# Side-chain swaps in an antibody against an IclR-type protein

The target is an HTH iclR-type domain-containing protein from Bacillales.

Target sequence: MNNNSISKAFAVLRAFIDEQPQWGVNELARYLQIPPSTLHRILTVLRDENILSVDEQTKRYKIGTELIRLSTKNIKNNREG

Starting antibody Fv, with heavy (H:) and light (L:) chains each numbered sequentially: VH: QVQLQQSGPELVRPGVSVKISCKGSGYTFTRYQDHWVKQSHAKSLEWIGVFQDVLGRANYNQKFKGRATMTVDKSSSTAYMELARLTSEDSAIYYCAREVFTGSDYDQNFYWGQGTSVTVSS VL: DIVLTQSPASLAVSLGQRATISCRASESLEFFGLSNVNWFQQKPGQPPKLLISAASHRQSGVPARFIGSGSGTDFSLNIHPVEEDDTAMYFCQQYYQTLYTFGGGTKLEIK

Here is the predicted structure of the unmutated complex.
Amino acid sequence: MNNNSISKAFAVLRAFIDEQPQWGVNELARYLQIPPSTLHRILTVLRDENILSVDEQTKRYKIGTELIRLSTKNIKNNREG
Amino acid sequence: QVQLQQSGPELVRPGVSVKISCKGSGYTFTRYQDHWVKQSHAKSLEWIGVFQDVLGRANYNQKFKGRATMTVDKSSSTAYMELARLTSEDSAIYYCAREVFTGSDYDQNFYWGQGTSVTVSS
Amino acid sequence: DIVLTQSPASLAVSLGQRATISCRASESLEFFGLSNVNWFQQKPGQPPKLLISAASHRQSGVPARFIGSGSGTDFSLNIHPVEEDDTAMYFCQQYYQTLYTFGGGTKLEIK
């Protein structure tokens, strides 16, 4: 397992959480300073897993429904635990 | 208004280093990245590198790697670029350009310093 | 490294005429349907100013007479009609790769 690829995926996610709620894809590549092909691969996986979603009109990426679901469930589990 | 103020002109001898500063003011944004650009006498532009402070990552043009060092003092909104082992080929105007992210692939917000003239002579 | 070849290096144009500046990239600059090309204008004694991003998107305050076009590896900046204030150096720049590069520049003069 390539830990560098996992670290890059988390850097992508933190960009949405810590910096801006939405990004243009080319803008995000500049911010993260990673090759477009690397970012494309990461975004494809995250979109396919519904961790990110894309606005079809603007082509901006944002946090998807799966990440919202996971965080909501975690909060509920902590309150019940 | 947004201002980037660069340090003043440098007249130096070959073999020394110069450290140029770029201080930002007049804004509230806290997330940006700093580009450094060399303009040689008469026209051509060369990208030296970019420093992304939040990620702690620098990306240097190969031509300058090992001689240029970019750093940032977040508390004063000041970026620095140090260029070592200067030769006459390094005589140029050096610009800082601060890129603020907009959330858009179409609009790019760049703020430029006034430039710092470096003259290397014997 | 992505090489940007600008032509011409120098251009003299009469007031009111068309100036055309070409920028050719050594490889495609397309990413997610967008051309990663900027055009900068640099007037004498001033820092560069971004005119156009994404090959054709004019920045705020840039007059409509500046038109960027192209895709893939071939891009152009057209200025029509040329005005006295357009005397400047013009540079294309790519931001597709993490190692950004500039074209060699084009000096535009009004004759």

All structures and shifts in binding here come from computation, not experiment.

## H:His31, H:Trp52, H:Gln105

Q: What comes of histidine in place of H:Arg31, tryptophan in place of H:Gln52 and glutamine in place of H:Asp105?

A: The mutant ranks lower than the starting baseline. Originally, H:Arg31 forms a salt bridge with target Glu19, H:Gln52 meets target Tyr31, and H:Asp105 hydrogen-bonds to the target backbone from Val25 to Glu27. The mutant cannot be placed reliably, so its contacts are unknown.

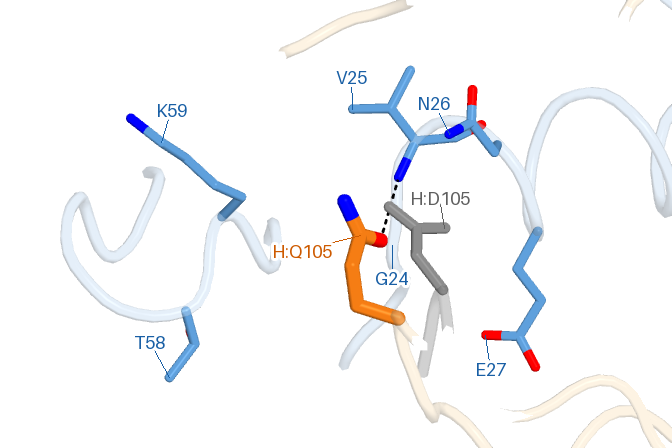
The H:Gln105 swap (old side chain gray, new orange) near target Val25, Asn26 and Glu27 (blue). Each close-up shows one of several predicted models, with close polar atoms joined by dashes; the description keeps to bonds found in a majority of the models.

## H:Tyr31, H:Ala55, L:Leu32

Q: What about tyrosine in place of H:Arg31, alanine in place of H:Leu55 and leucine in place of L:Phe32?

A: Predicted binding worsens, and no dependable structure emerges. Tyrosine lacks the charge that pairs with target Glu19, while the smaller side chains may cover less of target Tyr31 and Leu32 (H:Leu55) or Val25, His40 and Tyr61 (L:Phe32).

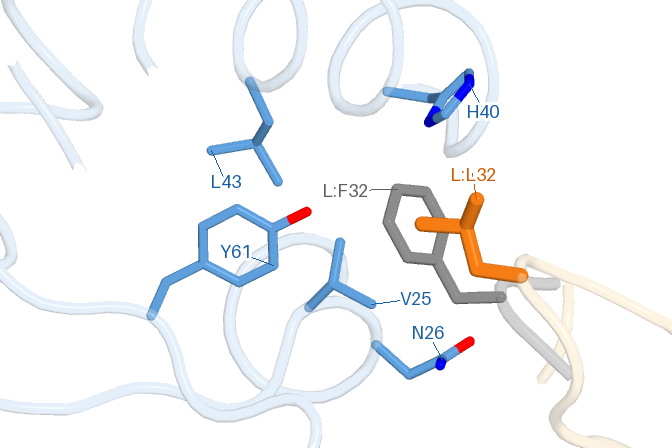
The L:Leu32 swap near target Val25, His40 and Tyr61.

## H:Glu52, H:Ile55, H:His102

Q: How do glutamate in place of H:Gln52, isoleucine in place of H:Leu55 and histidine in place of H:Thr102 fare?

A: They rank far worse. In the baseline, the first two positions lie against target Tyr31, and the backbone of H:Thr102 bonds to target Glu27. Burying a charge beside the ring could be costly, but the mutant's placement is uncertain.

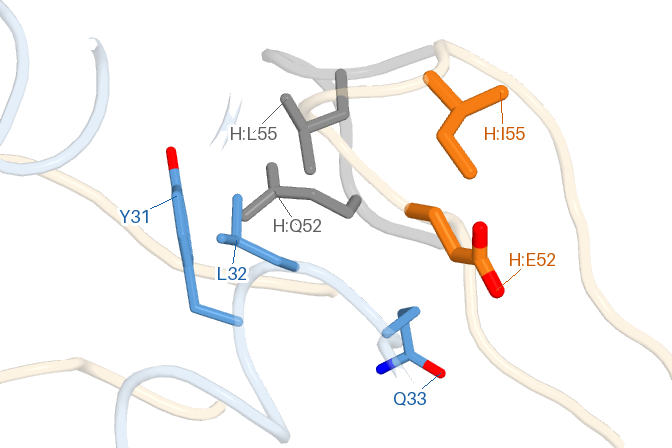
The H:Glu52 and H:Ile55 swaps near target Tyr31, Leu32 and Gln33.

## H:Phe103, L:Arg96, L:Lys98

Q: What follows from phenylalanine in place of H:Gly103, arginine in place of L:Tyr96 and lysine in place of L:Thr98?

A: The mutant is inferior by the score, with no trustworthy fit. Glycine's backbone bonds to target Glu27 and Arg60, where a ring may crowd the loop. The new charges replace neutral neighbors of target Pro36 and Gln33.

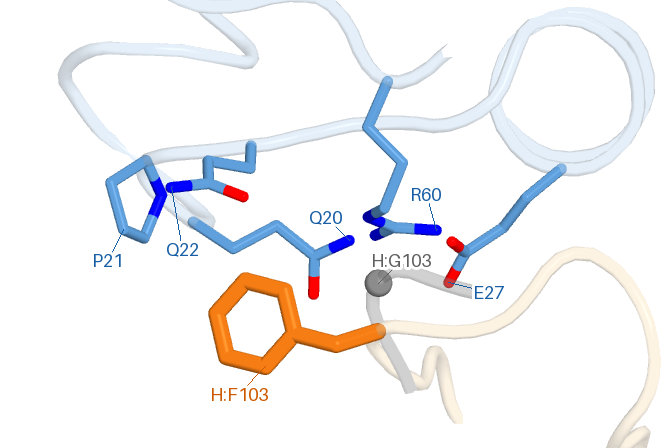
The H:Phe103 swap near target Gln20, Glu27 and Arg60.

## H:Asp55, H:Thr105, L:Thr34

Q: What happens with aspartate in place of H:Leu55, threonine in place of H:Asp105 and threonine in place of L:Leu34?

A: These swaps are predicted to diminish binding, and the new contacts are unresolved. Aspartate may suit the hydrophobic target Tyr31 and Leu32 poorly, and both threonines replace residues touching target Asn26.

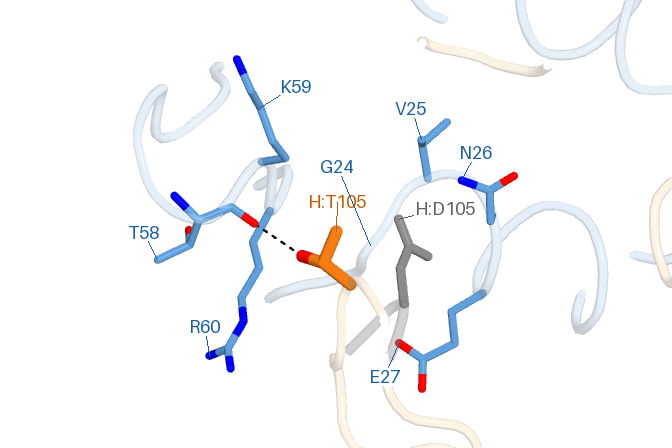
The H:Thr105 swap near target Gly24, Asn26 and Glu27.

## H:Tyr104, L:Leu31

Q: Where do tyrosine in place of H:Ser104 and leucine in place of L:Phe31 rank?

A: About level, so the baseline stays. Tyrosine adds packing and a hydrogen bond with target Arg60, while leucine loses the ring's contacts with target Val25 and His40. Gain and loss may cancel.

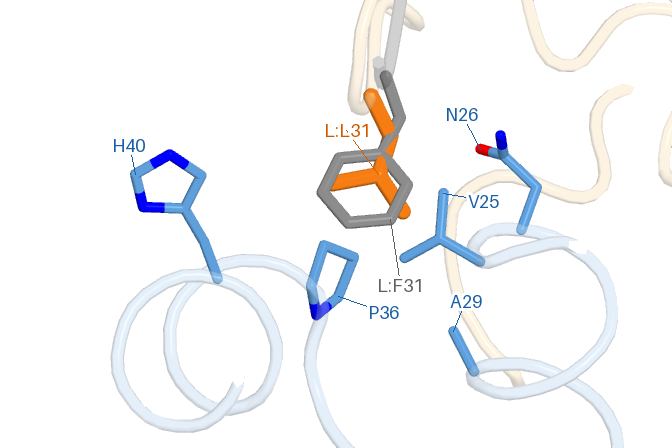
The L:Leu31 swap near target Val25, Pro36 and His40.

## H:Asn52, H:Ile102, L:Val98

Q: What about asparagine in place of H:Gln52, isoleucine in place of H:Thr102 and valine in place of L:Thr98?

A: This mutant is predicted to bind better and becomes the baseline. In CDR-H2, the shorter amide trades packing against target Tyr31 for a hydrogen bond to its backbone. Isoleucine and valine preserve contacts with target Glu27 and Gln33, respectively. H:Arg57 and H:Gly103 gain backbone bonds to target Gln33 and Gln20. The added bonds plausibly help, though no single swap can be credited.

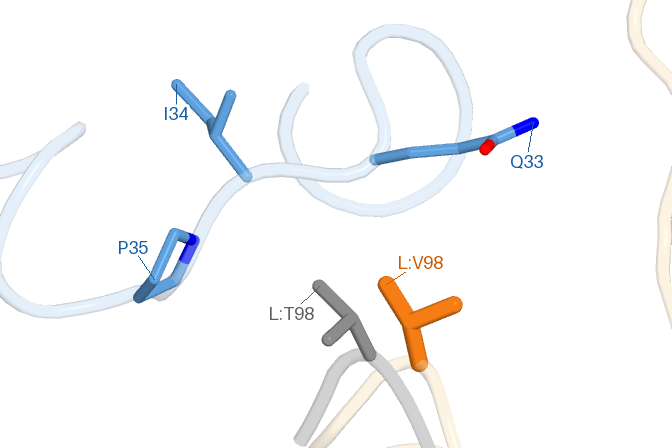
The L:Val98 swap near target Gln33, Ile34 and Pro35.

## H:Arg102, H:Trp104

Q: How do arginine in place of H:Ile102 and tryptophan in place of H:Ser104 compare?

A: They roughly tie with the baseline and are dropped. Tryptophan reaches target Thr58 and Arg60, but both CDR-H3 positions still hold target Glu27 through their backbones, which may explain their tolerance.

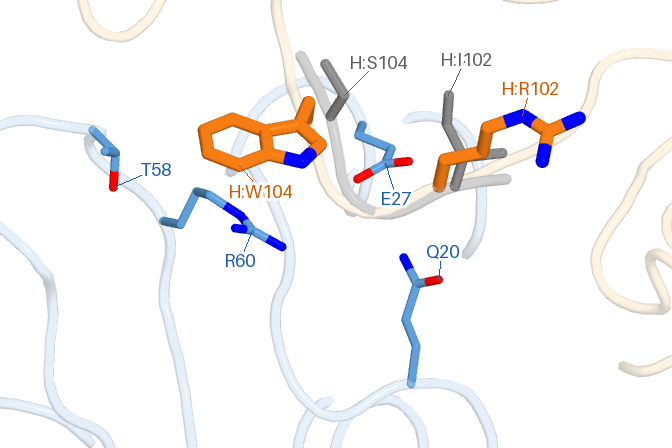
The H:Arg102 and H:Trp104 swaps near target Glu27, Thr58 and Arg60.

## H:Thr103, H:Glu105

Q: What comes of threonine in place of H:Gly103 and glutamate in place of H:Asp105?

A: The ranking hardly moves, and neither is kept. Both positions lose their hydrogen bonds to the target, and glutamate approaches the like-charged target Glu27. The contacts do not explain the tie.

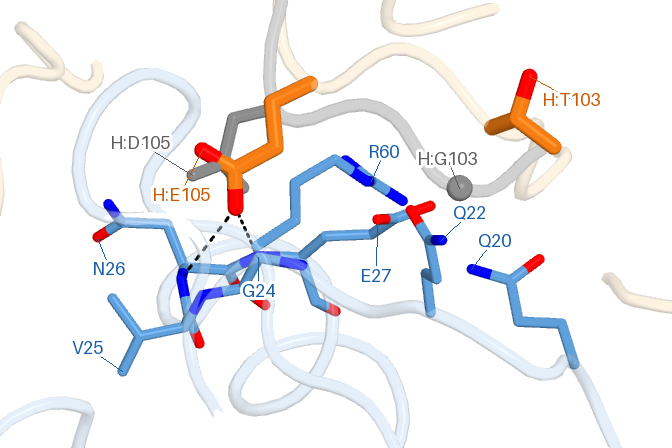
The H:Thr103 and H:Glu105 swaps near target Gly24, Glu27 and Arg60.

## H:Thr50, H:His101, L:Trp98

Q: How do threonine in place of H:Val50, histidine in place of H:Phe101 and tryptophan in place of L:Val98 fare?

A: They rank lower. Phenylalanine spans target Trp23, Glu27, Arg30 and Tyr31, whereas the smaller, more polar histidine retains only Tyr31, a possible cause. The other two positions still touch target Gln33.

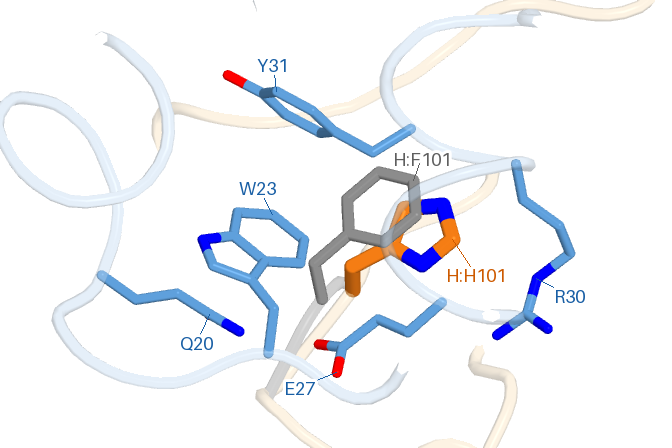
The H:His101 swap near target Trp23, Glu27, Arg30 and Tyr31.

## H:Gln59, L:Lys96

Q: What follows from glutamine in place of H:Asn59 and lysine in place of L:Tyr96?

A: Binding is predicted to weaken. Glutamine engages target Gln33 more fully, but lysine only grazes target Pro36, where tyrosine's ring rested. That loss, or the lost backbone bonds from H:Arg57 and H:Gly103 to target Gln33 and Gln20, may outweigh the gain.

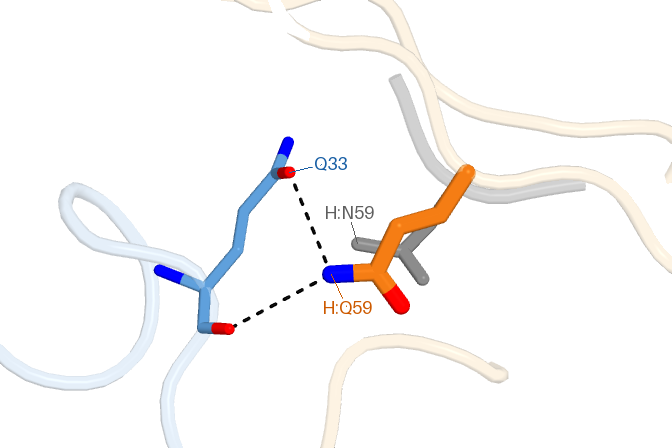
The H:Gln59 swap near target Gln33.

## H:Val51, H:Ile55, H:Trp59

Q: What about valine in place of H:Phe51, isoleucine in place of H:Leu55 and tryptophan in place of H:Asn59?

A: The mutant ranks worse. H:Phe51 has little contact to lose, but isoleucine gives up target Leu32, and hydrogen bonds to target Gln33 disappear. Bulky tryptophan may disrupt that polar network.

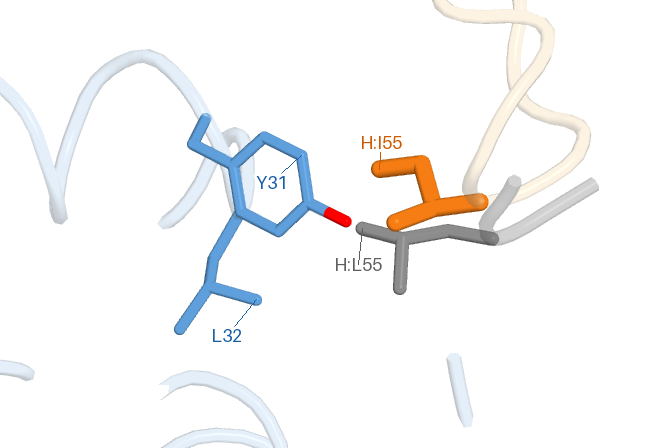
The H:Ile55 swap near target Tyr31 and Leu32.

## L:Glu32, L:Arg100

Q: What happens with glutamate in place of L:Phe32 and arginine in place of L:Tyr100?

A: Superior by the score, this mutant becomes the baseline. Glutamate merely brushes target His40, giving up phenylalanine's broader packing, and arginine, like the baseline's tyrosine, scarcely reaches target Arg30. The benefit may be indirect, since H:Ser104, H:Asp105 and H:Gln108 gain contacts with target Arg30, although some contacts elsewhere vanish.

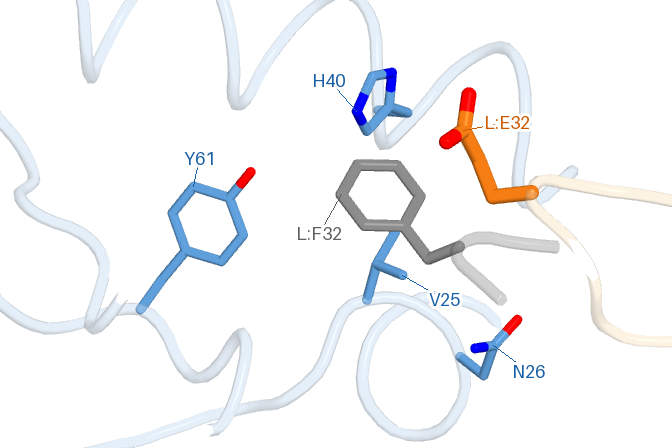
The L:Glu32 swap near target Val25, His40 and Tyr61.

## H:Ser31, H:Ile55, H:Leu101

Q: Where do serine in place of H:Arg31, isoleucine in place of H:Leu55 and leucine in place of H:Phe101 rank?

A: Lower than the baseline. Serine bonds to target Glu19 but lacks arginine's reach to Gln20 and Tyr31. Leucine exchanges target Arg30 for Gln20 and Trp23, while isoleucine keeps the existing contacts. The lost reach or Arg30 packing could be responsible.

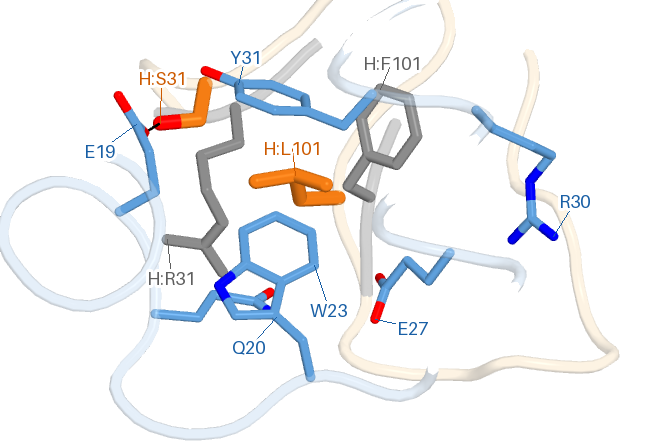
The H:Ser31 and H:Leu101 swaps near target Glu19, Trp23, Arg30 and Tyr31.

## H:Asp56, H:Arg58, H:Tyr107

Q: What comes of aspartate in place of H:Gly56, arginine in place of H:Ala58 and tyrosine in place of H:Asp107?

A: Together they are predicted to boost binding, and all are kept. Before and after, the first position has no stable target contact, and the others only skim target Gln33 and Arg30. The contacts leave this gain unexplained.

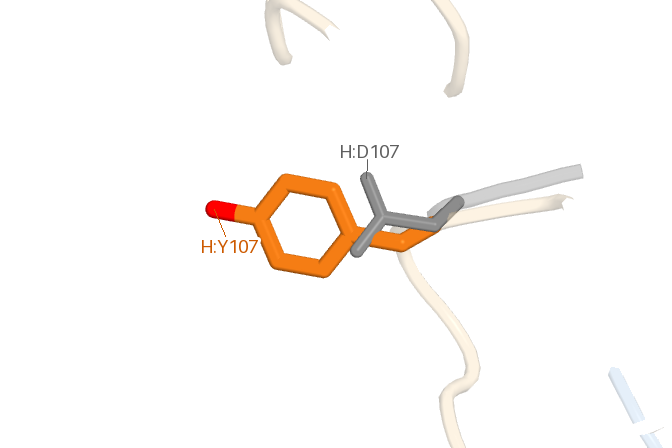
The H:Tyr107 swap, with no target residue close enough to draw.

## The resulting design

The best design carries H:Asn52, H:Asp56, H:Arg58, H:Ile102, H:Tyr107, L:Glu32, L:Val98 and L:Arg100. It ranks far better than the start, and its interface is modelled with moderate confidence.

Final sequence: VH: QVQLQQSGPELVRPGVSVKISCKGSGYTFTRYQDHWVKQSHAKSLEWIGVFNDVLDRRNYNQKFKGRATMTVDKSSSTAYMELARLTSEDSAIYYCAREVFIGSDYYQNFYWGQGTSVTVSS VL: DIVLTQSPASLAVSLGQRATISCRASESLEFEGLSNVNWFQQKPGQPPKLLISAASHRQSGVPARFIGSGSGTDFSLNIHPVEEDDTAMYFCQQYYQVLRTFGGGTKLEIK

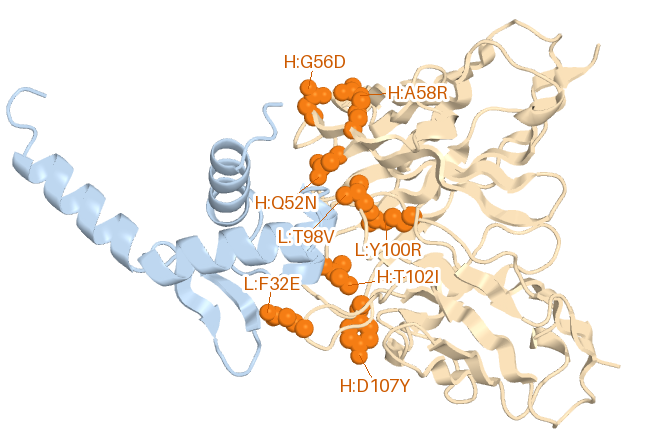
The final complex, with the target pale blue, the binder pale orange and changed side chains as orange spheres.

## What this target wants

The predictions favor hydrophobic cover for target Tyr31 and its neighbors, from aromatic H:Phe101 and aliphatic H:Leu55. Polar partners surround it: long, positive H:Arg31 at target Glu19 and Gln20, the short amide of H:Asn52 at the target Tyr31 backbone, acidic H:Glu99 at target Arg30, and H:Gln33, H:Arg57 and H:Asn59 at target Gln33.

The CDR-H3 backbone holds target Glu27, tolerating varied side chains at H:Ile102 and H:Ser104. H:Asp105 bonds to target Asn26 and Glu27, though one mutant loses those bonds without clear penalty. L:Phe31 covers target Val25 and Pro36, and L:Glu32 hydrogen-bonds to target His40 in the final model, so that position need not be aromatic.

The predictions discourage replacing H:Arg31, H:Leu55, H:Asn59 or H:Phe101, or putting a positive residue in place of L:Tyr96. Every such mutant ranks lower, although each carries other swaps too.